Sequence changes at the interface between a minibinder and an ArsR/SmtB transcription factor

The target is an ArsR/SmtB family transcription factor from an unclassified Thalassospira. Its binding site is mostly helical and mixes aromatic and aliphatic side chains with charged ones.

Target sequence: MIENHIFKALADPTRRTIFEKLATAPRMNASTLRTGMEISQPAMSQHLAVLRQAKLIREDRQGRFVYYEVDPEGFGVIAQWVTKYRTYWPERIDALKATLKDMDQ

The starting binder has 80 residues and three helices: GESEEERRRRYRRVLLALLFLLIEDKVFEAKENGDDDALEEARSYAKKGIEINRGHLDDEFLEFFEEVLERIEKVIRRRR

Predicted starting complex, target first:
Amino acid sequence: MIENHIFKALADPTRRTIFEKLATAPRMNASTLRTGMEISQPAMSQHLAVLRQAKLIREDRQGRFVYYEVDPEGFGVIAQWVTKYRTYWPERIDALKATLKDMDQ
Amino acid sequence: GESEEERRRRYRRVLLALLFLLIEDKVFEAKENGDDDALEEARSYAKKGIEINRGHLDDEFLEFFEEVLERIEKVIRRRR
């Protein structure tokens, strides 16, 4: 399913960090994305490819420079899914808090 | 169209919702399997939610990540 493909792409902690950076800031090139991350350039390229194939990010080419940004198509799928379950959020939040309280016993 | 500000707000809200789901999954793993690493991951996601929400008025998640982080840290301290 589409959501399973997206969640598989975000299962990796490094890919989640990349996605968070792009979701909260303007477009960036790969070098800027690597700032503060302990990964090689080839590893970053592979992570970006996985995120791009999942349609979570897209390339914006300007001459010889490549910039990345959130892809509205993949984010649209996630946004629809989140909106579909919005009426259940208060109950899920309460259930999570209760679970954590039980674990503190 | 959607303005740039509206688009960034929408992206932020979706990201915060995903962090909630990841926290849910990891807390469940920690409870069911006794997996302390899963609990540390949940703590990390809660901290990220607080950071992303900093300086923004997103009422759906404003208190959630702070309260959940406090509870997760309390559980971690008891397991030490």

All structures and binding effects described here come from computational prediction rather than measurement. Each candidate is made from, and compared with, the current lead, which at first is the starting binder.

1. The first candidate changes arginine 8 to serine, alanine 17 to glutamine and tyrosine 45 to phenylalanine. In the binder's first helix, Arg8 has no steady partner and Ala17 meets target Val82 and Trp89; in the second, Tyr45 packs against and hydrogen-bonds to target Arg16. If these mutations are introduced, the predicted verdict for binding is improvement, and all are kept. Gln17 and Phe45 preserve the packing, without the hydrogen bond, and Ser8 grazes target Ala23 and Thr24. Target Arg86 loses both a repulsive neighbour, binder Arg13, and a salt bridge to binder Glu60, so no single cause stands out.

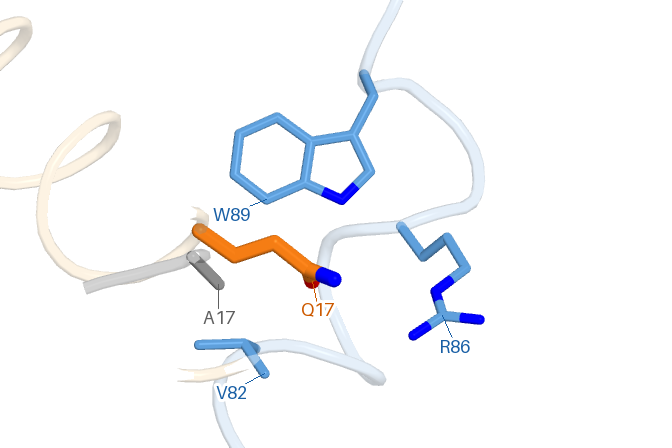
Alanine 17 to glutamine, with the old side chain gray, the new one orange, and target Val82, Arg86 and Trp89 blue. Here and below, any dashes link polar atoms that lie close in one sampled model; the text counts only contacts that most of the models share.

2. This candidate changes lysine 31 to glutamine and valine 68 to tyrosine. Lys31 pairs with target Asp102 and rests on Met103, while Val68, in the third helix, brushes target Leu96 and Leu100. Binding-wise, the variant is predicted to be impaired, and it is dropped. No reliable bound arrangement emerges, so the missing charge and the bulk of tyrosine are only possible causes.

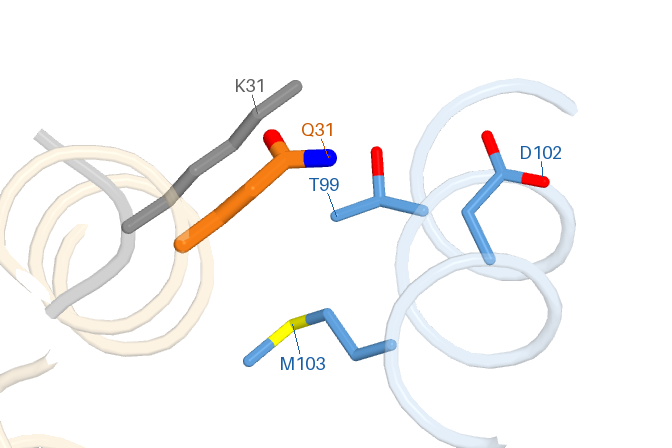
Lysine 31 to glutamine, with target Thr99, Asp102 and Met103.

3. Leucine 39 to asparagine is combined with glutamate 67 to glycine. Leu39, in the second helix, lightly touches target Met103, and Glu67, in the third, forms a salt bridge with target Lys97. In this binder, the pair reduces predicted binding and is set aside. The complex cannot be modelled with confidence; glycine may destabilise its helix, or asparagine may disturb hydrophobic packing.

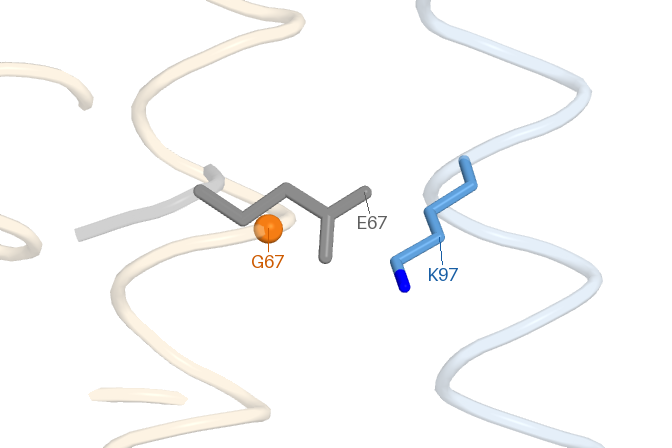
Glutamate 67 to glycine, with target Lys97.

4. The next mutations are isoleucine 23 to leucine and arginine 71 to alanine. Ile23 just reaches target Leu96, while Arg71 lies against target Lys97 and Leu100 and hydrogen-bonds to the Lys97 backbone. With both, the binder is expected to grip the target better, and it becomes the current lead. Leu23 now packs against Leu96, and Ala71 retains Leu100. Closer nonpolar packing may outweigh the loss of that hydrogen bond and of the salt bridge between binder Arg78 and target Asp104.

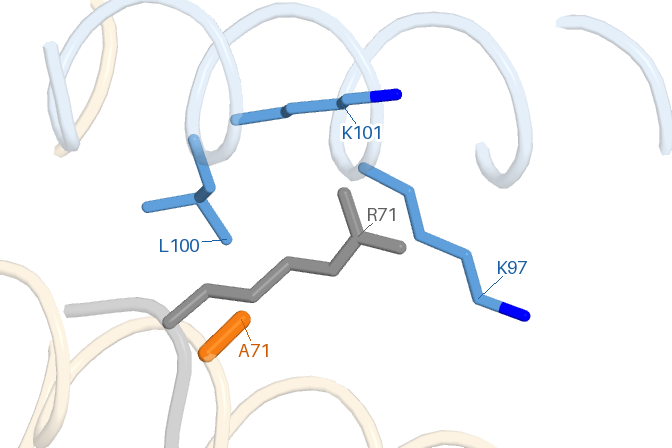
Arginine 71 to alanine, with target Lys97, Leu100 and Lys101.

5. This candidate changes leucine 22 to methionine and glycine 55 to lysine. Leu22 grazes target Arg16, and Gly55, in the second helix, has no steady contact. For this variant, the computed strength of binding grows, and both mutations are carried forward. Met22 reaches target Phe7 and Leu10, and Lys55 forms a salt bridge with target Glu20. Binder Ser44 and His56 also engage target Arg16 and Thr24, respectively. The flexible hydrophobic chain and the complementary charge could each contribute.

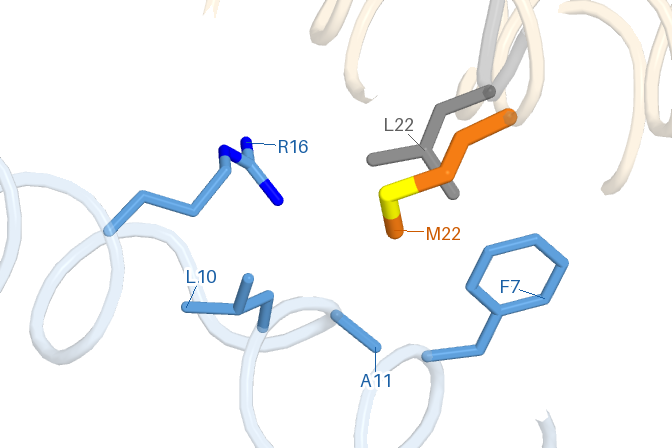
Leucine 22 to methionine, with target Phe7, Leu10, Ala11 and Arg16.

6. Alanine 30 to isoleucine, lysine 31 to arginine and histidine 56 to phenylalanine come together. Lys31 and, more faintly, Ala30 touch target Met103, while His56 rests on target Thr24. If they are introduced, the predicted verdict is impairment, so the current lead stands. Ile30 packs against Met103, but Arg31 only skims the target and Phe56 makes no lasting contact. These losses may exceed the gain.

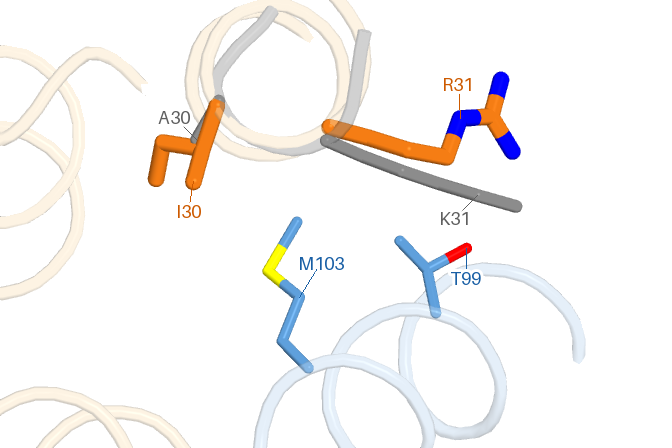
Lysine 31 to arginine and alanine 30 to isoleucine, with target Thr99 and Met103.

7. Glutamate 24 to phenylalanine replaces a first-helix residue that forms a salt bridge with target Arg92. In predicted binding the variant is impaired, and it is not kept. Phe24 lies against target Arg92 and Leu96, while binder Ser44 and Lys48 lose polar bonds to target Arg16 and Glu20. Since binder Phe20 already covers Arg92 and Leu96, another ring may add too little to repay the lost interactions.

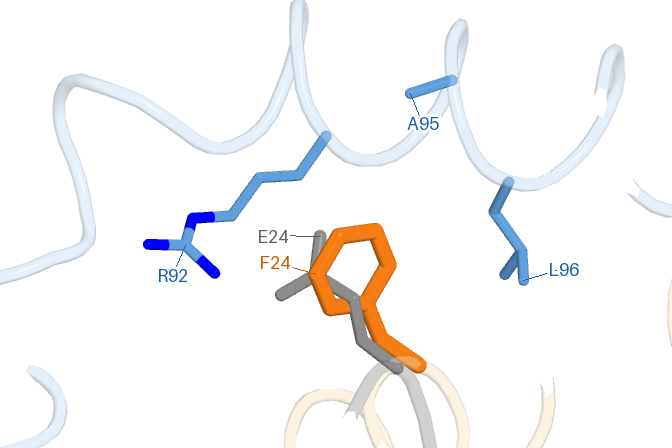
Glutamate 24 to phenylalanine, with target Arg92, Ala95 and Leu96.

8. Phenylalanine 20 to glutamine alters that neighbouring position, whose ring contacts target Trp89, Arg92, Ile93 and Leu96. In this binder, the mutation reduces modelled binding and is discarded. Gln20 keeps only Trp89, and binder Met22 loses target Phe7 and Leu10. The likely cost is poorer coverage of hydrophobic surface.

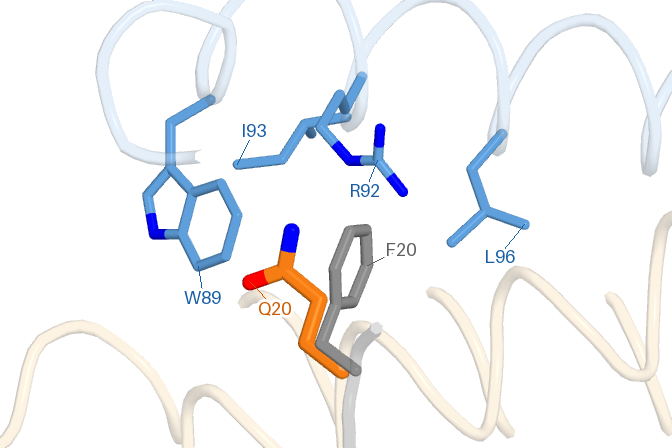
Phenylalanine 20 to glutamine, with target Trp89, Arg92, Ile93 and Leu96.

9. Phenylalanine 20 to glutamine and glutamate 24 to phenylalanine are now combined, replacing both the ring on that patch and the partner of target Arg92. With the pair, the binder is predicted to grip about the same, and the current lead is retained. Phe24 takes over target Arg92, Ile93 and Leu96, while Gln20 touches and hydrogen-bonds to target Trp89. Two individually unfavourable mutations thus compensate, suggesting that the patch suits one aromatic ring, supplied from either of two adjacent helical turns.

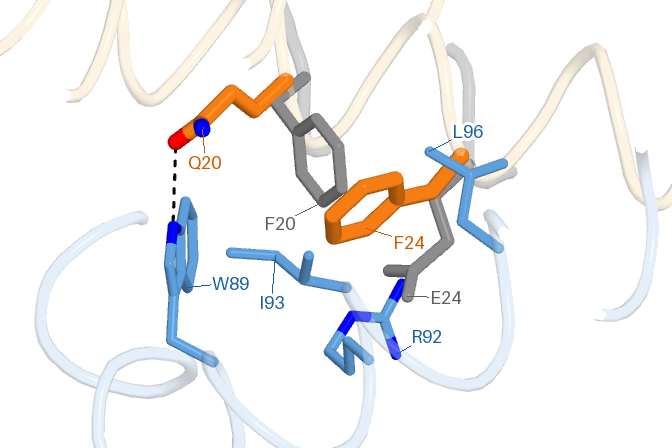
Phenylalanine 20 to glutamine and glutamate 24 to phenylalanine, with target Trp89, Arg92, Ile93 and Leu96.

10. Leucine 15 to lysine changes a first-helix residue lying against target Phe19 and Glu20. For this variant, the predicted strength of binding shrinks sharply, and it is rejected. The binder can no longer be placed reliably on the target. A plausible reason is the cost of burying a charge in largely nonpolar surroundings, even with a glutamate nearby.

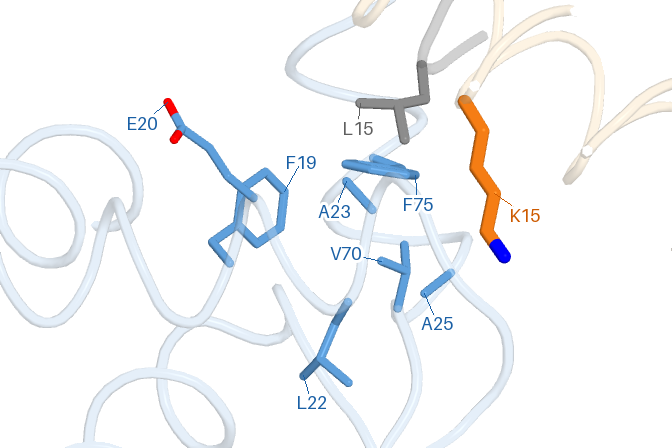
Leucine 15 to lysine, with target residues including Phe19, Glu20, Val70 and Phe75.

11. Arginine 10 to valine affects a first-helix residue in marginal contact with target Phe75. If it is introduced, the computed verdict for binding is impairment, so arginine stays. Val10 has no steady target partner, and so small a change in contacts does not explain the result.

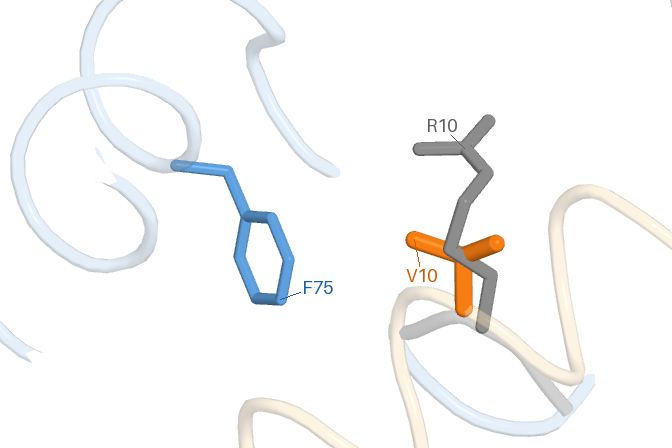
Arginine 10 to valine, with target Phe75.

12. This candidate changes leucine 15 to phenylalanine, leucine 21 to isoleucine and lysine 48 to threonine. Leu15 meets target Phe19 and Glu20; Leu21 meets target Trp81, Val82 and Trp89; and Lys48 touches target Arg16 while bonding to Thr17 and Glu20. Binding-wise, the variant is predicted to be improved, and it becomes the current lead. Phe15 adds target Leu10 and Arg16, Ile21 keeps Trp81 and Val82, and Thr48 hydrogen-bonds to Arg16. The ring may fill the site more fully, although its contribution is not isolated.

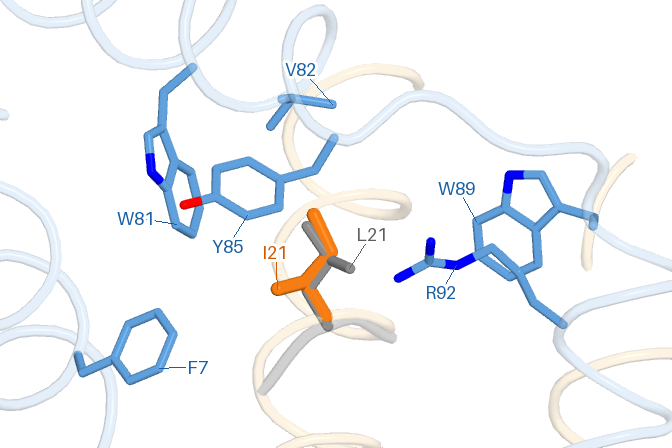
Leucine 21 to isoleucine, with target residues including Trp81, Val82 and Trp89.

13. Serine 44 to lysine accompanies valine 75 to asparagine. Ser44 hydrogen-bonds to target Arg16, and Val75, in the third helix, sits against target Leu100, Met103 and Asp104. In this binder, the pair greatly reduces predicted binding and is dropped. Lys44 loses steady contact, and Asn75 exchanges packing for hydrogen bonds to Asp104 and the Leu100 backbone. Binder Phe15 and Phe45 also lose contacts. Repulsion from Arg16, lost hydrophobic burial, or both may be responsible.

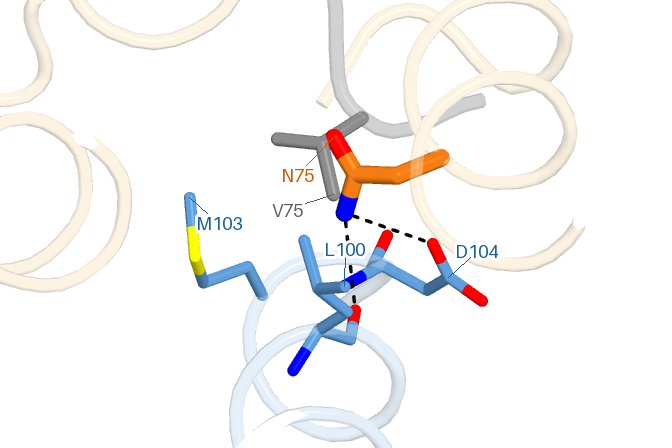
Valine 75 to asparagine, with target Leu100, Met103 and Asp104.

14. The mutations here are tyrosine 11 to lysine, aspartate 25 to phenylalanine and lysine 74 to glutamate. Tyr11 covers target Ala23, Val70 and Phe75, Asp25 meets target Phe7, and Lys74 brushes target Asp104. With these, the binder is expected to grip far worse, and none is kept. Lys11 loses Val70, Phe25 adds target Trp81, and Glu74 has no steady partner. A charge on a nonpolar patch, or an acid near Asp104, could account for the decline.

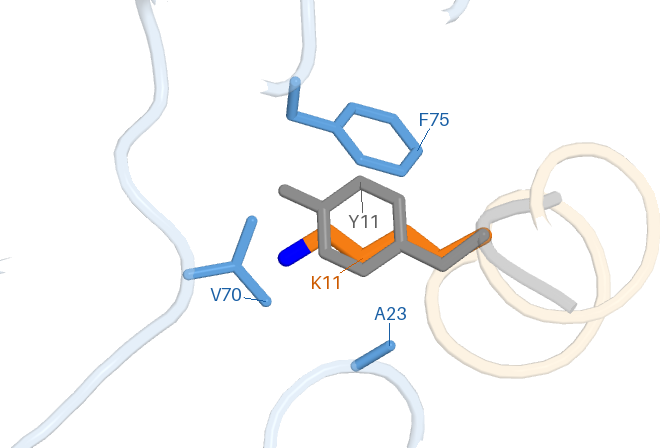
Tyrosine 11 to lysine, with target Ala23, Val70 and Phe75.

15. Tyrosine 11 to leucine changes only the residue on target Ala23, Val70 and Phe75. For this variant, the predicted strength of binding persists, and the current lead stands. Leu11, like lysine, keeps Ala23 and Phe75 but loses Val70. That contact therefore seems dispensable, and nonpolar character may matter more here than the ring.

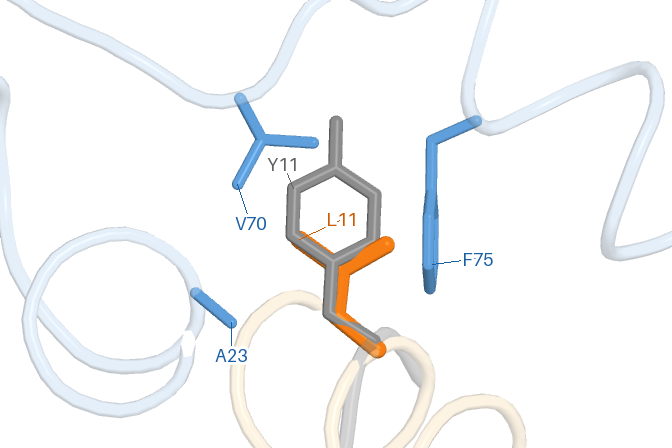
Tyrosine 11 to leucine, with target Ala23, Val70 and Phe75.

16. Arginine 10 to glycine is paired with phenylalanine 64 to leucine. Arg10 now has no steady contact, and Phe64, in the third helix, rests on target Ile93. If both are introduced, the predicted verdict is essentially no change, and neither is adopted. Gly10 stays clear of the target, while Leu64 keeps Ile93, for which a smaller hydrophobic side chain apparently suffices. Arginine itself seems inessential at position 10 in this setting, despite the valine result.

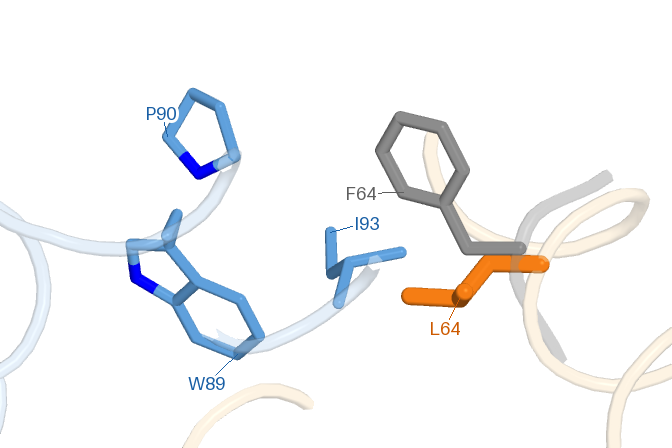
Phenylalanine 64 to leucine, with target Trp89, Pro90 and Ile93.

17. Glutamate 4 to alanine alters a residue near the binder's amino terminus that grazes target Pro26. In modelled binding the variant is about unchanged, and it is not carried forward. Ala4 makes no lasting contact, consistent with a peripheral position that contributes little.

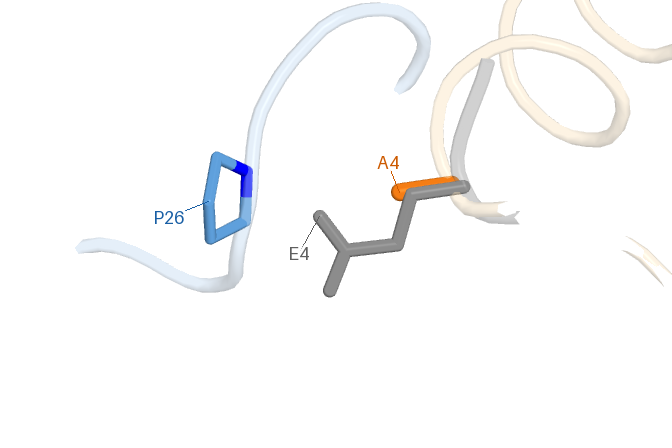
Glutamate 4 to alanine, with target Pro26.

18. Arginine 12 to leucine replaces a first-helix residue resting on target Thr24. In this binder, the mutation boosts predicted binding and joins the current lead. Leu12 covers target Ala23 as well as Thr24. Binder Ser8 gains a hydrogen bond to the Ala23 backbone, and binder Leu18 and His56 reach target Phe7 and Glu20, respectively. A compact nonpolar side chain probably seats the helix better.

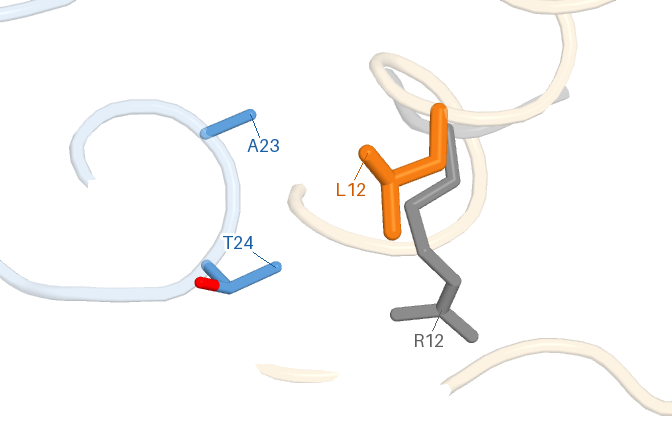
Arginine 12 to leucine, with target Ala23 and Thr24.

19. This candidate changes glutamate 67 to alanine and arginine 78 to asparagine, both in the third helix. Glu67 pairs with target Lys97, and Arg78 lies against target Asp104 and bonds to its backbone. With both, the binder is predicted to grip about the same, so the current lead remains. Ala67 only skims Lys97, Asn78 hydrogen-bonds to Asp104, and binder Lys74 gains a salt bridge to that aspartate. These polar interactions appear replaceable.

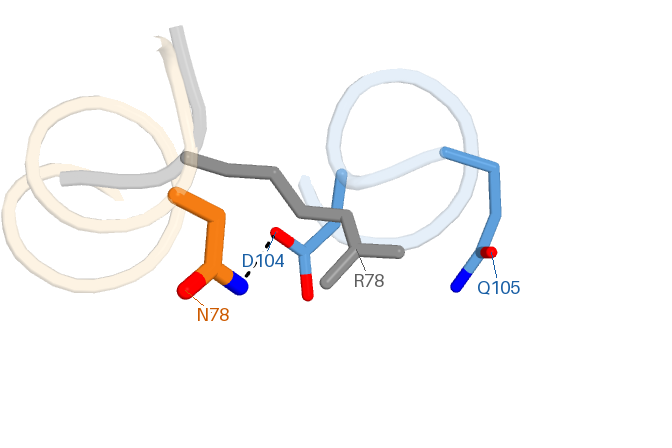
Arginine 78 to asparagine, with target Asp104 and Gln105.

The best design overall is candidate 18, which also carries the mutations of candidates 1, 4, 5 and 12. Its interface is modelled with confidence, and its predicted binding is far better than that of the starting binder.

Final sequence: GESEEERSRRYLRVFLQLLFIMLEDKVFEAKENGDDDALEEARSFAKTGIEINRKHLDDEFLEFFEEVLEAIEKVIRRRR

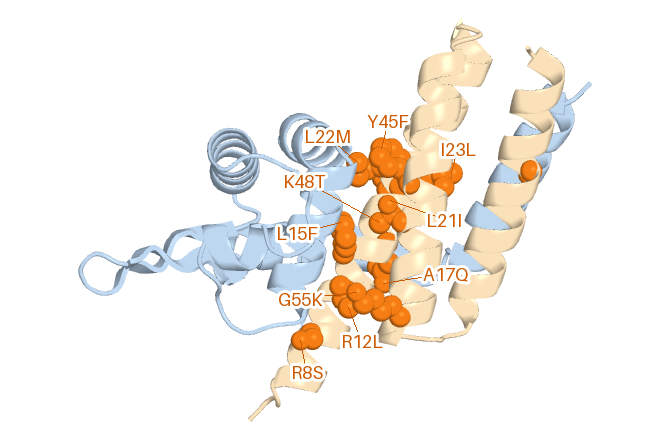
The final complex, with the target pale blue, the binder pale orange and the side chains that differ from the start as orange spheres.

The predictions favour a largely hydrophobic face along the binder's first helix. Tyrosine or leucine at position 11 covers target Ala23 and Phe75, and leucine at 12 covers target Ala23 and Thr24. Binder Phe15, Leu18, Ile21 and Met22 pack against the surface formed by target Phe7, Leu10, Phe19, Trp81 and Val82. The patch around target Ile93 and Leu96 prefers one aromatic ring, either binder Phe20, with Glu24 pairing with target Arg92, or binder Phe24 alongside Gln20.

On the second helix, the favoured design presents small hydroxyl side chains at 44 and 48 to target Arg16, and lysine at 55 to target Glu20. On the third, nonpolar residues at 68, 71, 72 and 75 follow target Leu96, Leu100 and Met103. The predictions argue against lysine at 15, valine at 10, and either doubling or removing the ring at 20 and 24. Less certainly, because these mutations come in combinations, they also disfavour lysine at 11 or 44, replacement of binder Lys31, glycine at 67, tyrosine at 68 and asparagine at 75.